The target, a bacterial Toprim domain-containing protein: MDGERIVIVEGITDKRKIKKILAEDIEIICTHGTLGIERMEELILDYNLDERRVYILVDEDDSGYKLRKQLTAELPHAVHIYIDKAFREVAATPEPELARALLNRHFKVKSIYLI

The starting antibody Fv: VH: QVQLTESGPGLVAPSQSLSITCTVSGFSIKYAYFHWVRQPPGKGLEWLVVITSGDQIFYNSALKSRLSISKDNSKSQVFLKMNSLQTDDTAMYYCARTNKEDYWGQGTTLTVSS VL: DIELTQSPATLSVTPGDSVSLSCRASQSVRRRLHWYQQKSHESPRLLIKYVSILESGIPSRFSGSGSGTDFTLSINSVETEDFGMYFCQQRRSYPYTFGGGTKLEIK

The two are predicted to dock like this:
């Protein structure tokens, strides 16, 4: 694994989809929805989020907006990855579109998703 | 073995600018956070600025208008620049890397005097 | 900015005494509070991170406690090498800030 970069997603289906697209080994953690204060502090400690390059890739729906706002408040250094709002969910975003979003943040993606 | 070494001008006149270099060995600076911290003689520690591994910069609020930070990955160097120096900017200046393990340089002294 | 107030400013003790150093934050820093030691003419050394987690190589006589706004560094049976300055630092919000320090000195 890259060890320095980490991606935060909402759920396991999001994680699996992103892992399928990536051409590199990146640590990805799932929040399983919005976080209570204790769970947020646990993630920060366990994954060293205060001093890693953190990426936030969540849905473009009400729950995703709340989670992004919450994570931004705790991790102001985090880099945001957005999907096209038309798809609303990471899991529902076509692989080529999600691959482009990841590529725009300088992740290596499998070339089969770029054509 | 990770080492951080600060180098700077030592003595500078008021109103001039400071440029201090932190040279890093034993680690790639591309993926680390680097902080500058100063300590006036006989006084406490003052956090100045960080550059993150994502090249975001966060400044001490009181000093924001006078500070800049940059890095050169190919030379393994982190740079601090401070403008409009005054005598109360006299301090030991440290660079520090904080990621999993804490590494601090030995510091370099800046004296601001006419 | 989050201000950290350390007390006492100076603590004079005999080796073997047990001591507590206080750090109070102007607003909650939750558990993102760290402790540094600085001996004369040396760079700061991280002792404790996230309130209570000892850095590698730090003796078990050091411990930390607290949350929110009130934090304590404890040294059980002070040794001669423990004399020096102690600083708390918050990493909850940028800009990061240090407390003013507590000097631990021999009585």
């Amino acid at each position: 694994m890259d060890g320095e970069r980490i991606v935060i997603v909402e759920g396991i289906t999001d994680k699996r989809k992103i892992k399928k697209i990536l051409a590199e080994d990146i640590e990805i953690i799932c929040t399983h929805g919005t976080l209570g204060i204790e769970r947020m502090e646990e993630l920060i400690l366990d994954y060293n989020l205060d001093e890693r390059r953190v990426y936030i890739l969540v849905d473009e729906d009400d729950s995703g907006y709340k989670l992004r706002k919450q994570l931004t408040a705790e991790l102001p250094h985090a880099v945001h990855i957005y999907i096209d709002k038309a798809f609303r969910e990471v899991a529902a975003t076509p692989e080529p579109e999600l691959a482009r979003a990841l590529l725009n943040r300088h992740f290596k993606v499998k070339s089969i998703y770029l054509i | 073995q990770v080492q951080l070494t600060e180098s700077g001008p030592g003595l500078v006149a008021p109103s001039q600018s400071l440029s201090i270099t932190c040279t890093v060995s034993g680690f790639s600076i591309k993926y680390a956070y680097f902080h500058w911290v100063r300590q006036p003689p006989g006084k406490g520690l003052e956090w100045l600025v960080v550059i993150t591994s994502g090249d975001q910069i966060f400044y001490n609020s009181a000093l924001k208008s006078r500070l800049s930070i940059s890095k050169d990955n190919s030379k393994s160097q982190v740079f601090l620049k401070m403008n409009s120096l005054q005598t109360d900017d006299t301090a030991m200046y440290y660079c520090a890397r904080t990621n999993k393990e804490d590494y601090w340089g030995q510091g370099t002294t800046l004296t601001v005097s006419s | 900015d989050i201000e950290l107030t350390q007390s006492p400013a100076t603590l004079s003790v005999t080796p073997g005494d047990s001591v507590s150093l206080s750090c109070r934050a102007s607003q909650s820093v939750r558990r993102r509070l760290h402790w540094y030691q600085q001996k004369s003419h040396e760079s700061p050394r991280l002792l404790i991170k996230y309130v209570s987690i000892l850095e590698s190589g730090i003796p078990s006589r050091f411990s930390g406690s607290g949350s929110g706004t009130d934090f304590t560094l404890s040294i059980n049976s002070v040794e001669t090498e423990d004399f020096g300055m102690y600083f708390c630092q918050q990493r909850r919000s940028y800009p990061y800030t240090f407390g003013g320090g507590t000097k631990l000195e021999i009585k």

The site combined a helical face (I37, E41, I44, L45 and E74), a loop running from N48 to R52, and a second loop bearing P76 and H77, with E4 and R53 nearby. Light-chain arginines met the acidic residues, while heavy-chain aromatic rings lay against E4, R52, P76 and H77. Antibody residues are marked heavy or light and numbered sequentially along each chain, and unmarked residues belong to the target. All structures and outcomes here were computed, with each variant judged by a model's score for the interface rather than by experiment.

The first variant combined heavy Y33F with light E55M and was superior to the starting design by the score. In CDR-H1, phenylalanine kept the tyrosine's packing against E51, R52 and H77 but gave up hydrogen bonds to H77 and the R52 backbone. Light position 55 made no stable contact before or after. The gain could not be assigned to either mutation from this comparison, and both were carried forward in the parent, the best design so far.

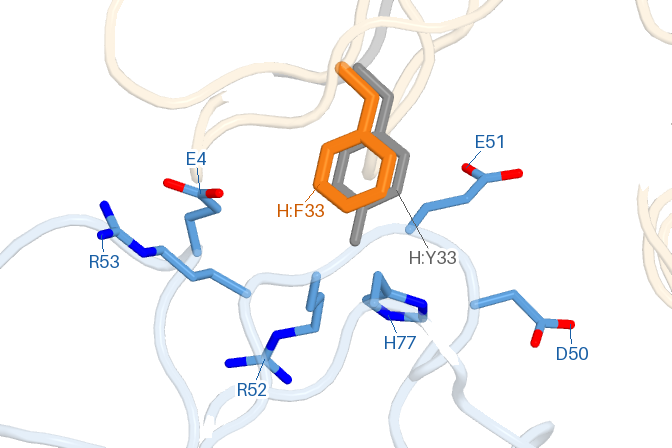
Heavy Y33F near E51, R52 and H77, with the old side chain in gray, the new one in orange and target residues in blue. Each close-up shows one of several predicted models, with close polar atoms joined by dashes; the text counts only contacts that most of the models share.

Heavy S53L left predicted binding essentially unchanged. Serine in CDR-H2 had touched R53, and the larger leucine reached R52 as well. However, heavy F33 lost its contact with R52 and light Y50 its contact with I44, so packing seemed to be redistributed rather than added. Serine was kept.

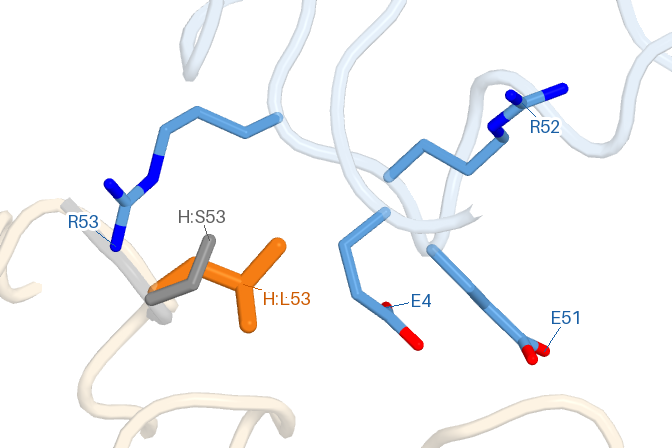
Heavy S53L beside R52 and R53.

Light R91K scored about the same as the parent and was not adopted. Lysine preserved the salt bridge from CDR-L3 to E51, and heavy H35 gained a hydrogen bond to that glutamate. Either positively charged side chain appeared to serve.

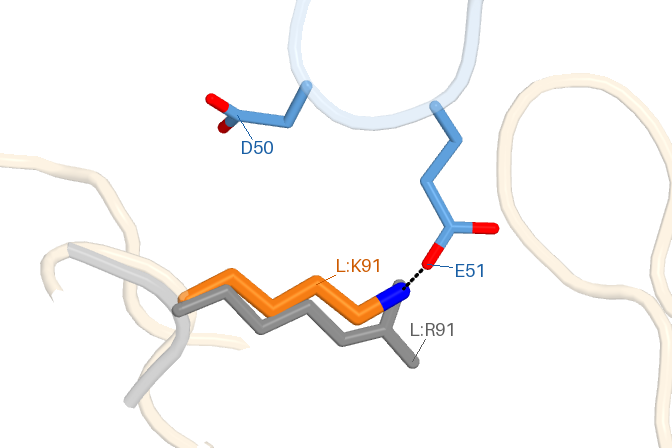
Light R91K with D50 and E51.

Pairing heavy T98A with light R32H greatly reduced predicted binding. In CDR-H3, alanine packed against E51, which threonine had only grazed. In CDR-L1, arginine had formed salt bridges with E41, D50 and E74, rested on I44 and hydrogen-bonded to the E74 backbone. Histidine, shorter and mostly uncharged, managed only a hydrogen bond to E41, and heavy F58 also left P76 and H77. The lost charge network was the likelier cause, although the pair did not separate the two effects.

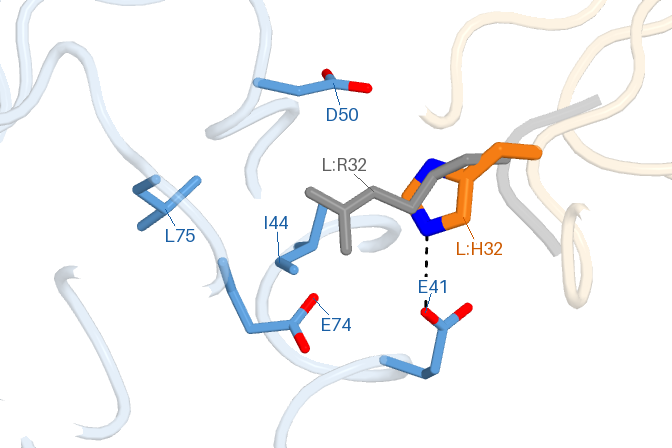
Light R32H among E41, I44, D50 and E74.

Light Y50M made no appreciable difference to the score. Methionine in CDR-L2 stayed against L45 but lacked the tyrosine's contact with I44 and hydrogen bond to D50, while heavy N99 gained a hydrogen bond to N48. Tyrosine remained in the parent, though its ring and hydroxyl seemed dispensable.

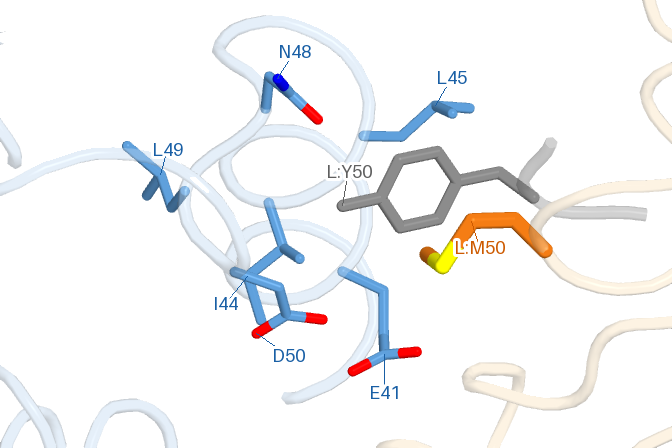
Light Y50M near I44, L45 and D50.

With heavy G54A, predicted binding improved, and the variant became the parent. Glycine had brushed R53, and alanine lightly touched both R53 and V79. Such faint contacts hardly explained the gain. Alanine allows fewer backbone conformations than glycine, so it may have steadied CDR-H2.

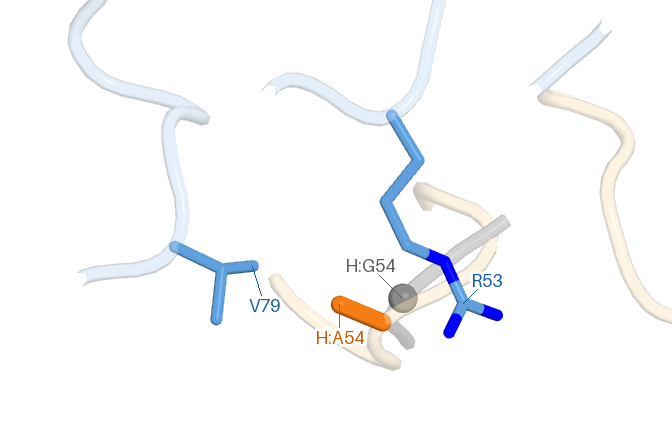
Heavy G54A next to R53 and V79.

Heavy F33R was inferior by the score. Arginine made a salt bridge with E51 but abandoned the ring's packing against R52 and H77. Light R31 and light R32 also lost bonds to E41, and light Y50 its hydrogen bond to N48. A new charge pair apparently could not replace a ring spanning several residues, particularly with the positive R52 close by.

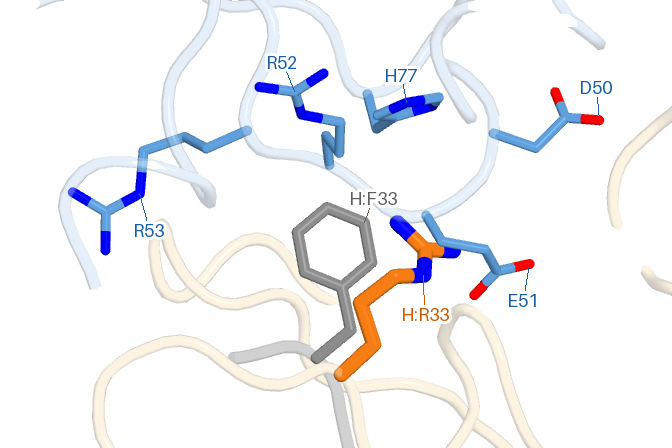
Heavy F33R with E51, R52 and H77.

A variant carrying heavy S53T and light R32Y was markedly inferior by the score. Threonine retained the serine's hydrogen bonds to R53 and added one to E4. Tyrosine still lay against I44 and hydrogen-bonded to E74, but as a neutral residue it could replace none of the arginine's salt bridges. Suspicion again fell on the loss of light R32, without clearing the threonine.

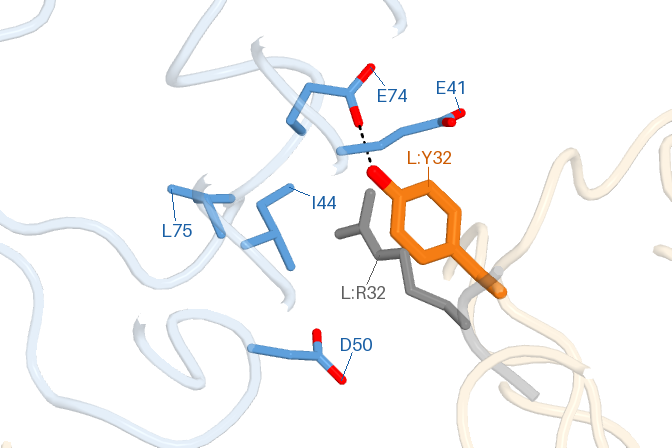
Light R32Y facing E41, I44, D50 and E74.

Heavy F33Y, which restored the original residue, reduced predicted binding sharply. Tyrosine packed against the same E51, R52 and H77 and regained a hydrogen bond to the R52 backbone, while light Y50 lost one to N48. These contacts did not account for so large a drop, though the cost of burying a hydroxyl may have contributed. Because this mutation was made alone, it suggested that phenylalanine had contributed to the first variant's gain.

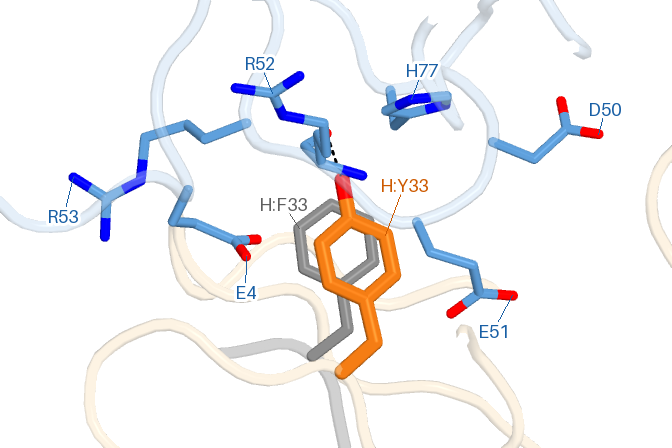
Heavy F33Y beside E51, R52 and H77.

Heavy F33H together with light R32Y scored far below the parent. Histidine touched E51 and hydrogen-bonded to the D50 backbone but no longer covered R52 or H77. The light-chain tyrosine again offered only packing on I44 and a hydrogen bond to E74 in place of the salt bridges. Both mutations removed contacts, and their shares of the loss were unresolved.

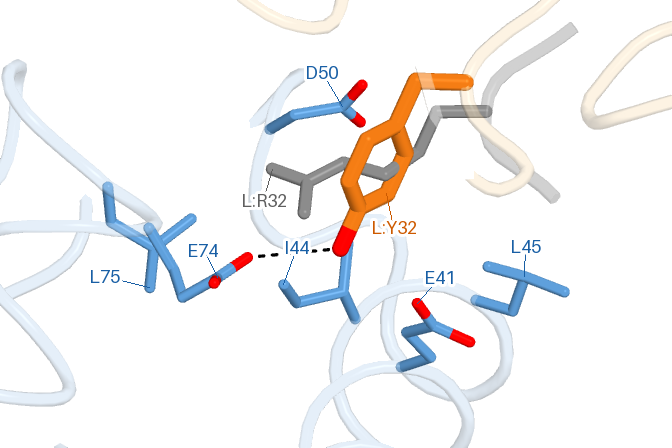
Light R32Y near E41, I44, D50 and E74.

Predicted binding held steady with heavy Y31F, which was not retained. The CDR-H1 tyrosine had touched D2, E4, R5 and R53, whereas phenylalanine touched only E4. The wider reach of the tyrosine seemed to contribute little.

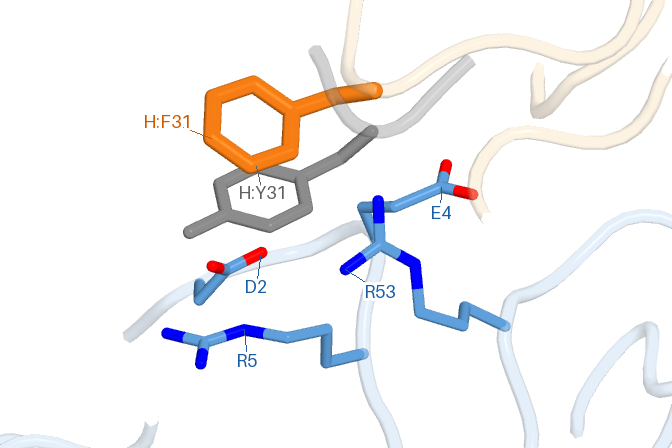
Heavy Y31F with D2, E4, R5 and R53.

Light Y94M reduced predicted binding. The CDR-L3 tyrosine had rested on P76, and methionine found no lasting contact. A new hydrogen bond from heavy H35 to E51 did not make up the difference. Aromatic rings stack well on proline, which probably explained the preference for tyrosine.

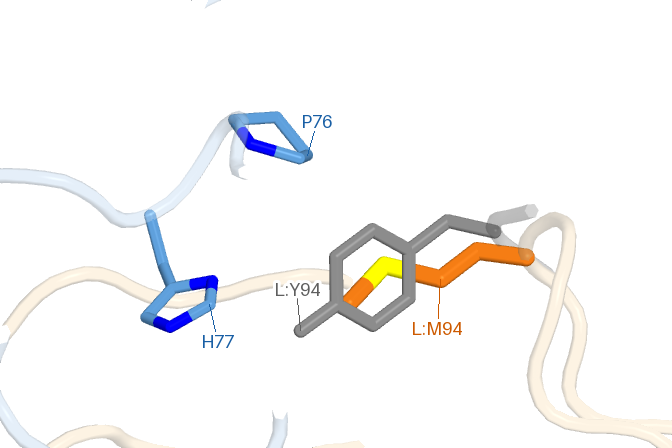
Light Y94M near P76 and H77.

Light I53M was level with the parent by the score. Isoleucine in CDR-L2 made no stable contact in this parent, and the longer methionine reached L45. The added hydrophobic contact brought no evident benefit, so isoleucine stayed.

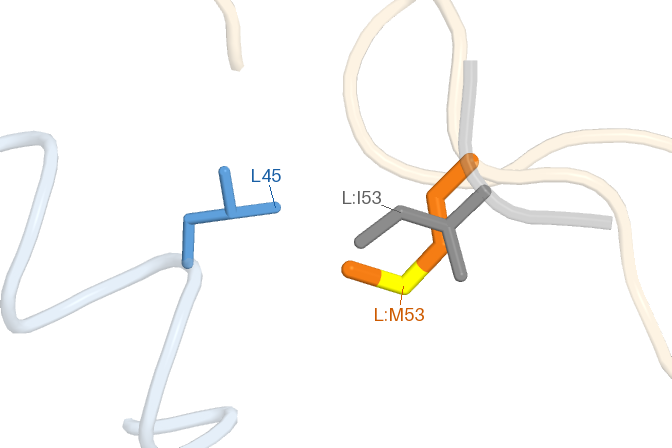
Light I53M beside L45.

Light R30M improved predicted binding and was carried forward. Methionine in CDR-L1 preserved packing against I37 and E41 while giving up salt bridges to E41 and E74. Light R31 took over the salt bridge to E41, which light R32 also relinquished, and light Y50 exchanged contact with I44 for N48. With other arginines available for these acids, the charge at light position 30 may have been redundant, and a nonpolar side chain a better neighbor for I37.

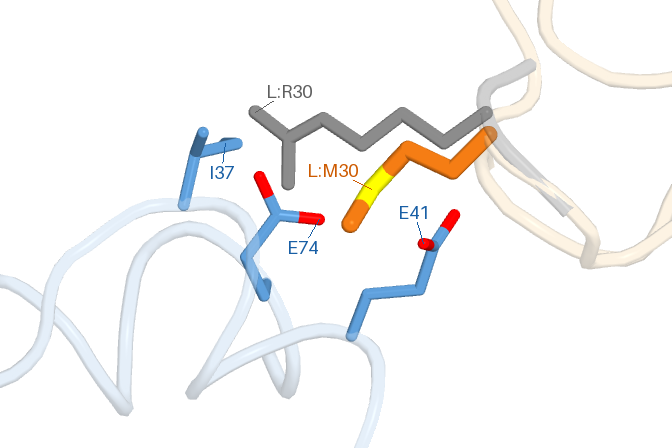
Light R30M with I37, E41 and E74.

Light R92G was inferior to the new parent by the score. Glycine removed the salt bridge from CDR-L3 to E74, and hydrogen bonds from heavy N99 to E4 and light K49 to N48 also disappeared. This arginine appeared to be needed, although the added flexibility of glycine could also have been costly.

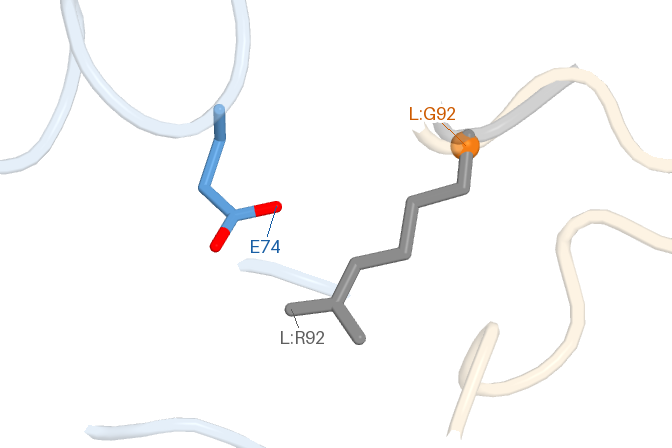
Light R92G near E74.

Combining heavy T52Y with heavy D102K lowered predicted binding. Tyrosine in CDR-H2 packed against H77, which threonine had scarcely reached, and heavy position 102 in CDR-H3 had no stable contact with either charge. Meanwhile, heavy K30 lost its backbone hydrogen bond to R53, and heavy Y31 left E4 and R5. Either the added bulk or the charge reversal might have disturbed the neighboring loops.

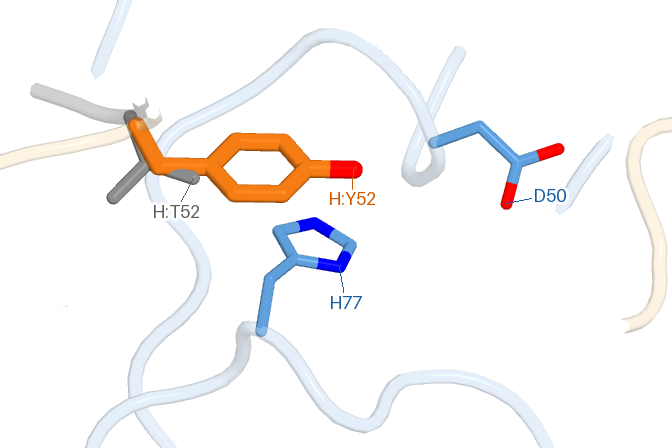
Heavy T52Y with D50 and H77.

Heavy Q56A left the score about where it was. Glutamine in CDR-H2 had packed against H77 and hydrogen-bonded to its backbone, and alanine did neither. Those contacts seemed to be worth little, but their removal gained nothing, and glutamine was kept.

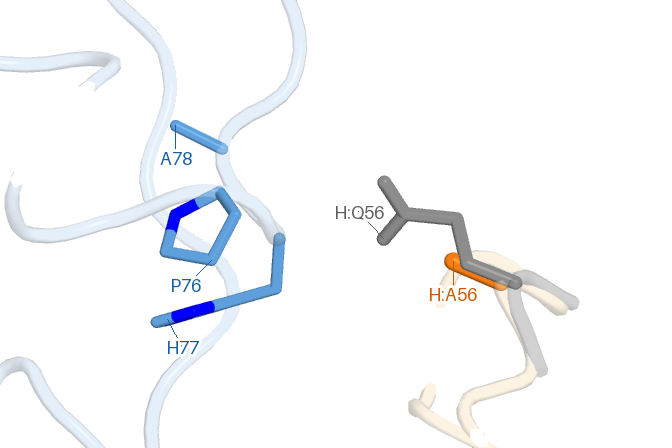
Heavy Q56A near P76, H77 and A78.

On its own, heavy T98A had little effect on predicted binding and was not adopted. Alanine again packed against E51, while heavy Y31 lost contact with E4, R5 and R53. Although the parent had since changed, this result pointed to light R32H as the main source of the earlier pair's large loss.

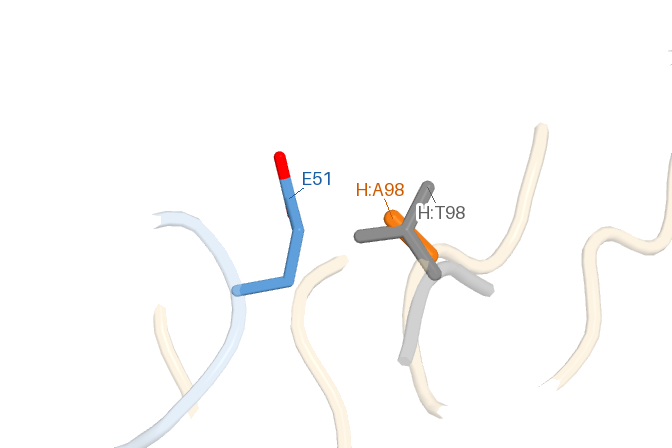
Heavy T98A beside E51.

The best design carried heavy Y33F and G54A with light R30M and E55M. It was far superior to the starting design by the score, and its interface was predicted with confidence.

Its sequence: VH: QVQLTESGPGLVAPSQSLSITCTVSGFSIKYAFFHWVRQPPGKGLEWLVVITSADQIFYNSALKSRLSISKDNSKSQVFLKMNSLQTDDTAMYYCARTNKEDYWGQGTTLTVSS VL: DIELTQSPATLSVTPGDSVSLSCRASQSVMRRLHWYQQKSHESPRLLIKYVSILMSGIPSRFSGSGSGTDFTLSINSVETEDFGMYFCQQRRSYPYTFGGGTKLEIK

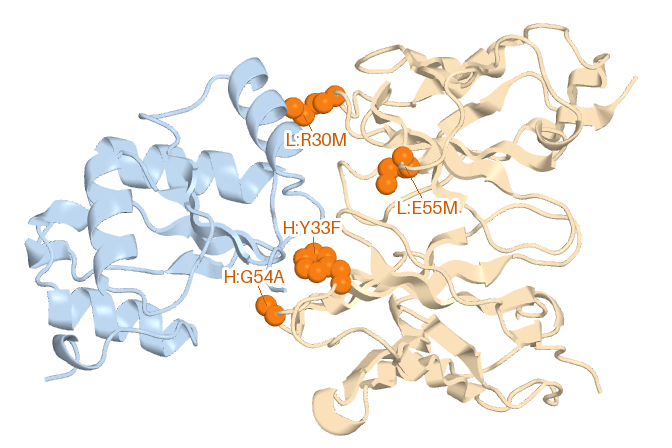
The whole final complex, with the target in pale blue, the antibody in pale orange and the side chains that differ from the start as orange spheres.

For this target, the predictions favored positive charge placed precisely against the acidic residues: arginine at light 32 for D50 and E74, arginine at light 92 for E74, and arginine or lysine at light 91 for E51. Around these charges, they favored phenylalanine at heavy 33 against E51, R52 and H77, tyrosine at light 94 on P76, methionine at light 30 beside I37, and alanine over glycine at heavy 54. Heavy 31, 53, 56 and 98 and light 50 and 53 tolerated the single mutations tried. The changes to avoid, by these predictions, were removing the charge at light 32 or 92, putting a polar or charged side chain at heavy 33, losing the ring at light 94, and combining heavy T52Y with D102K.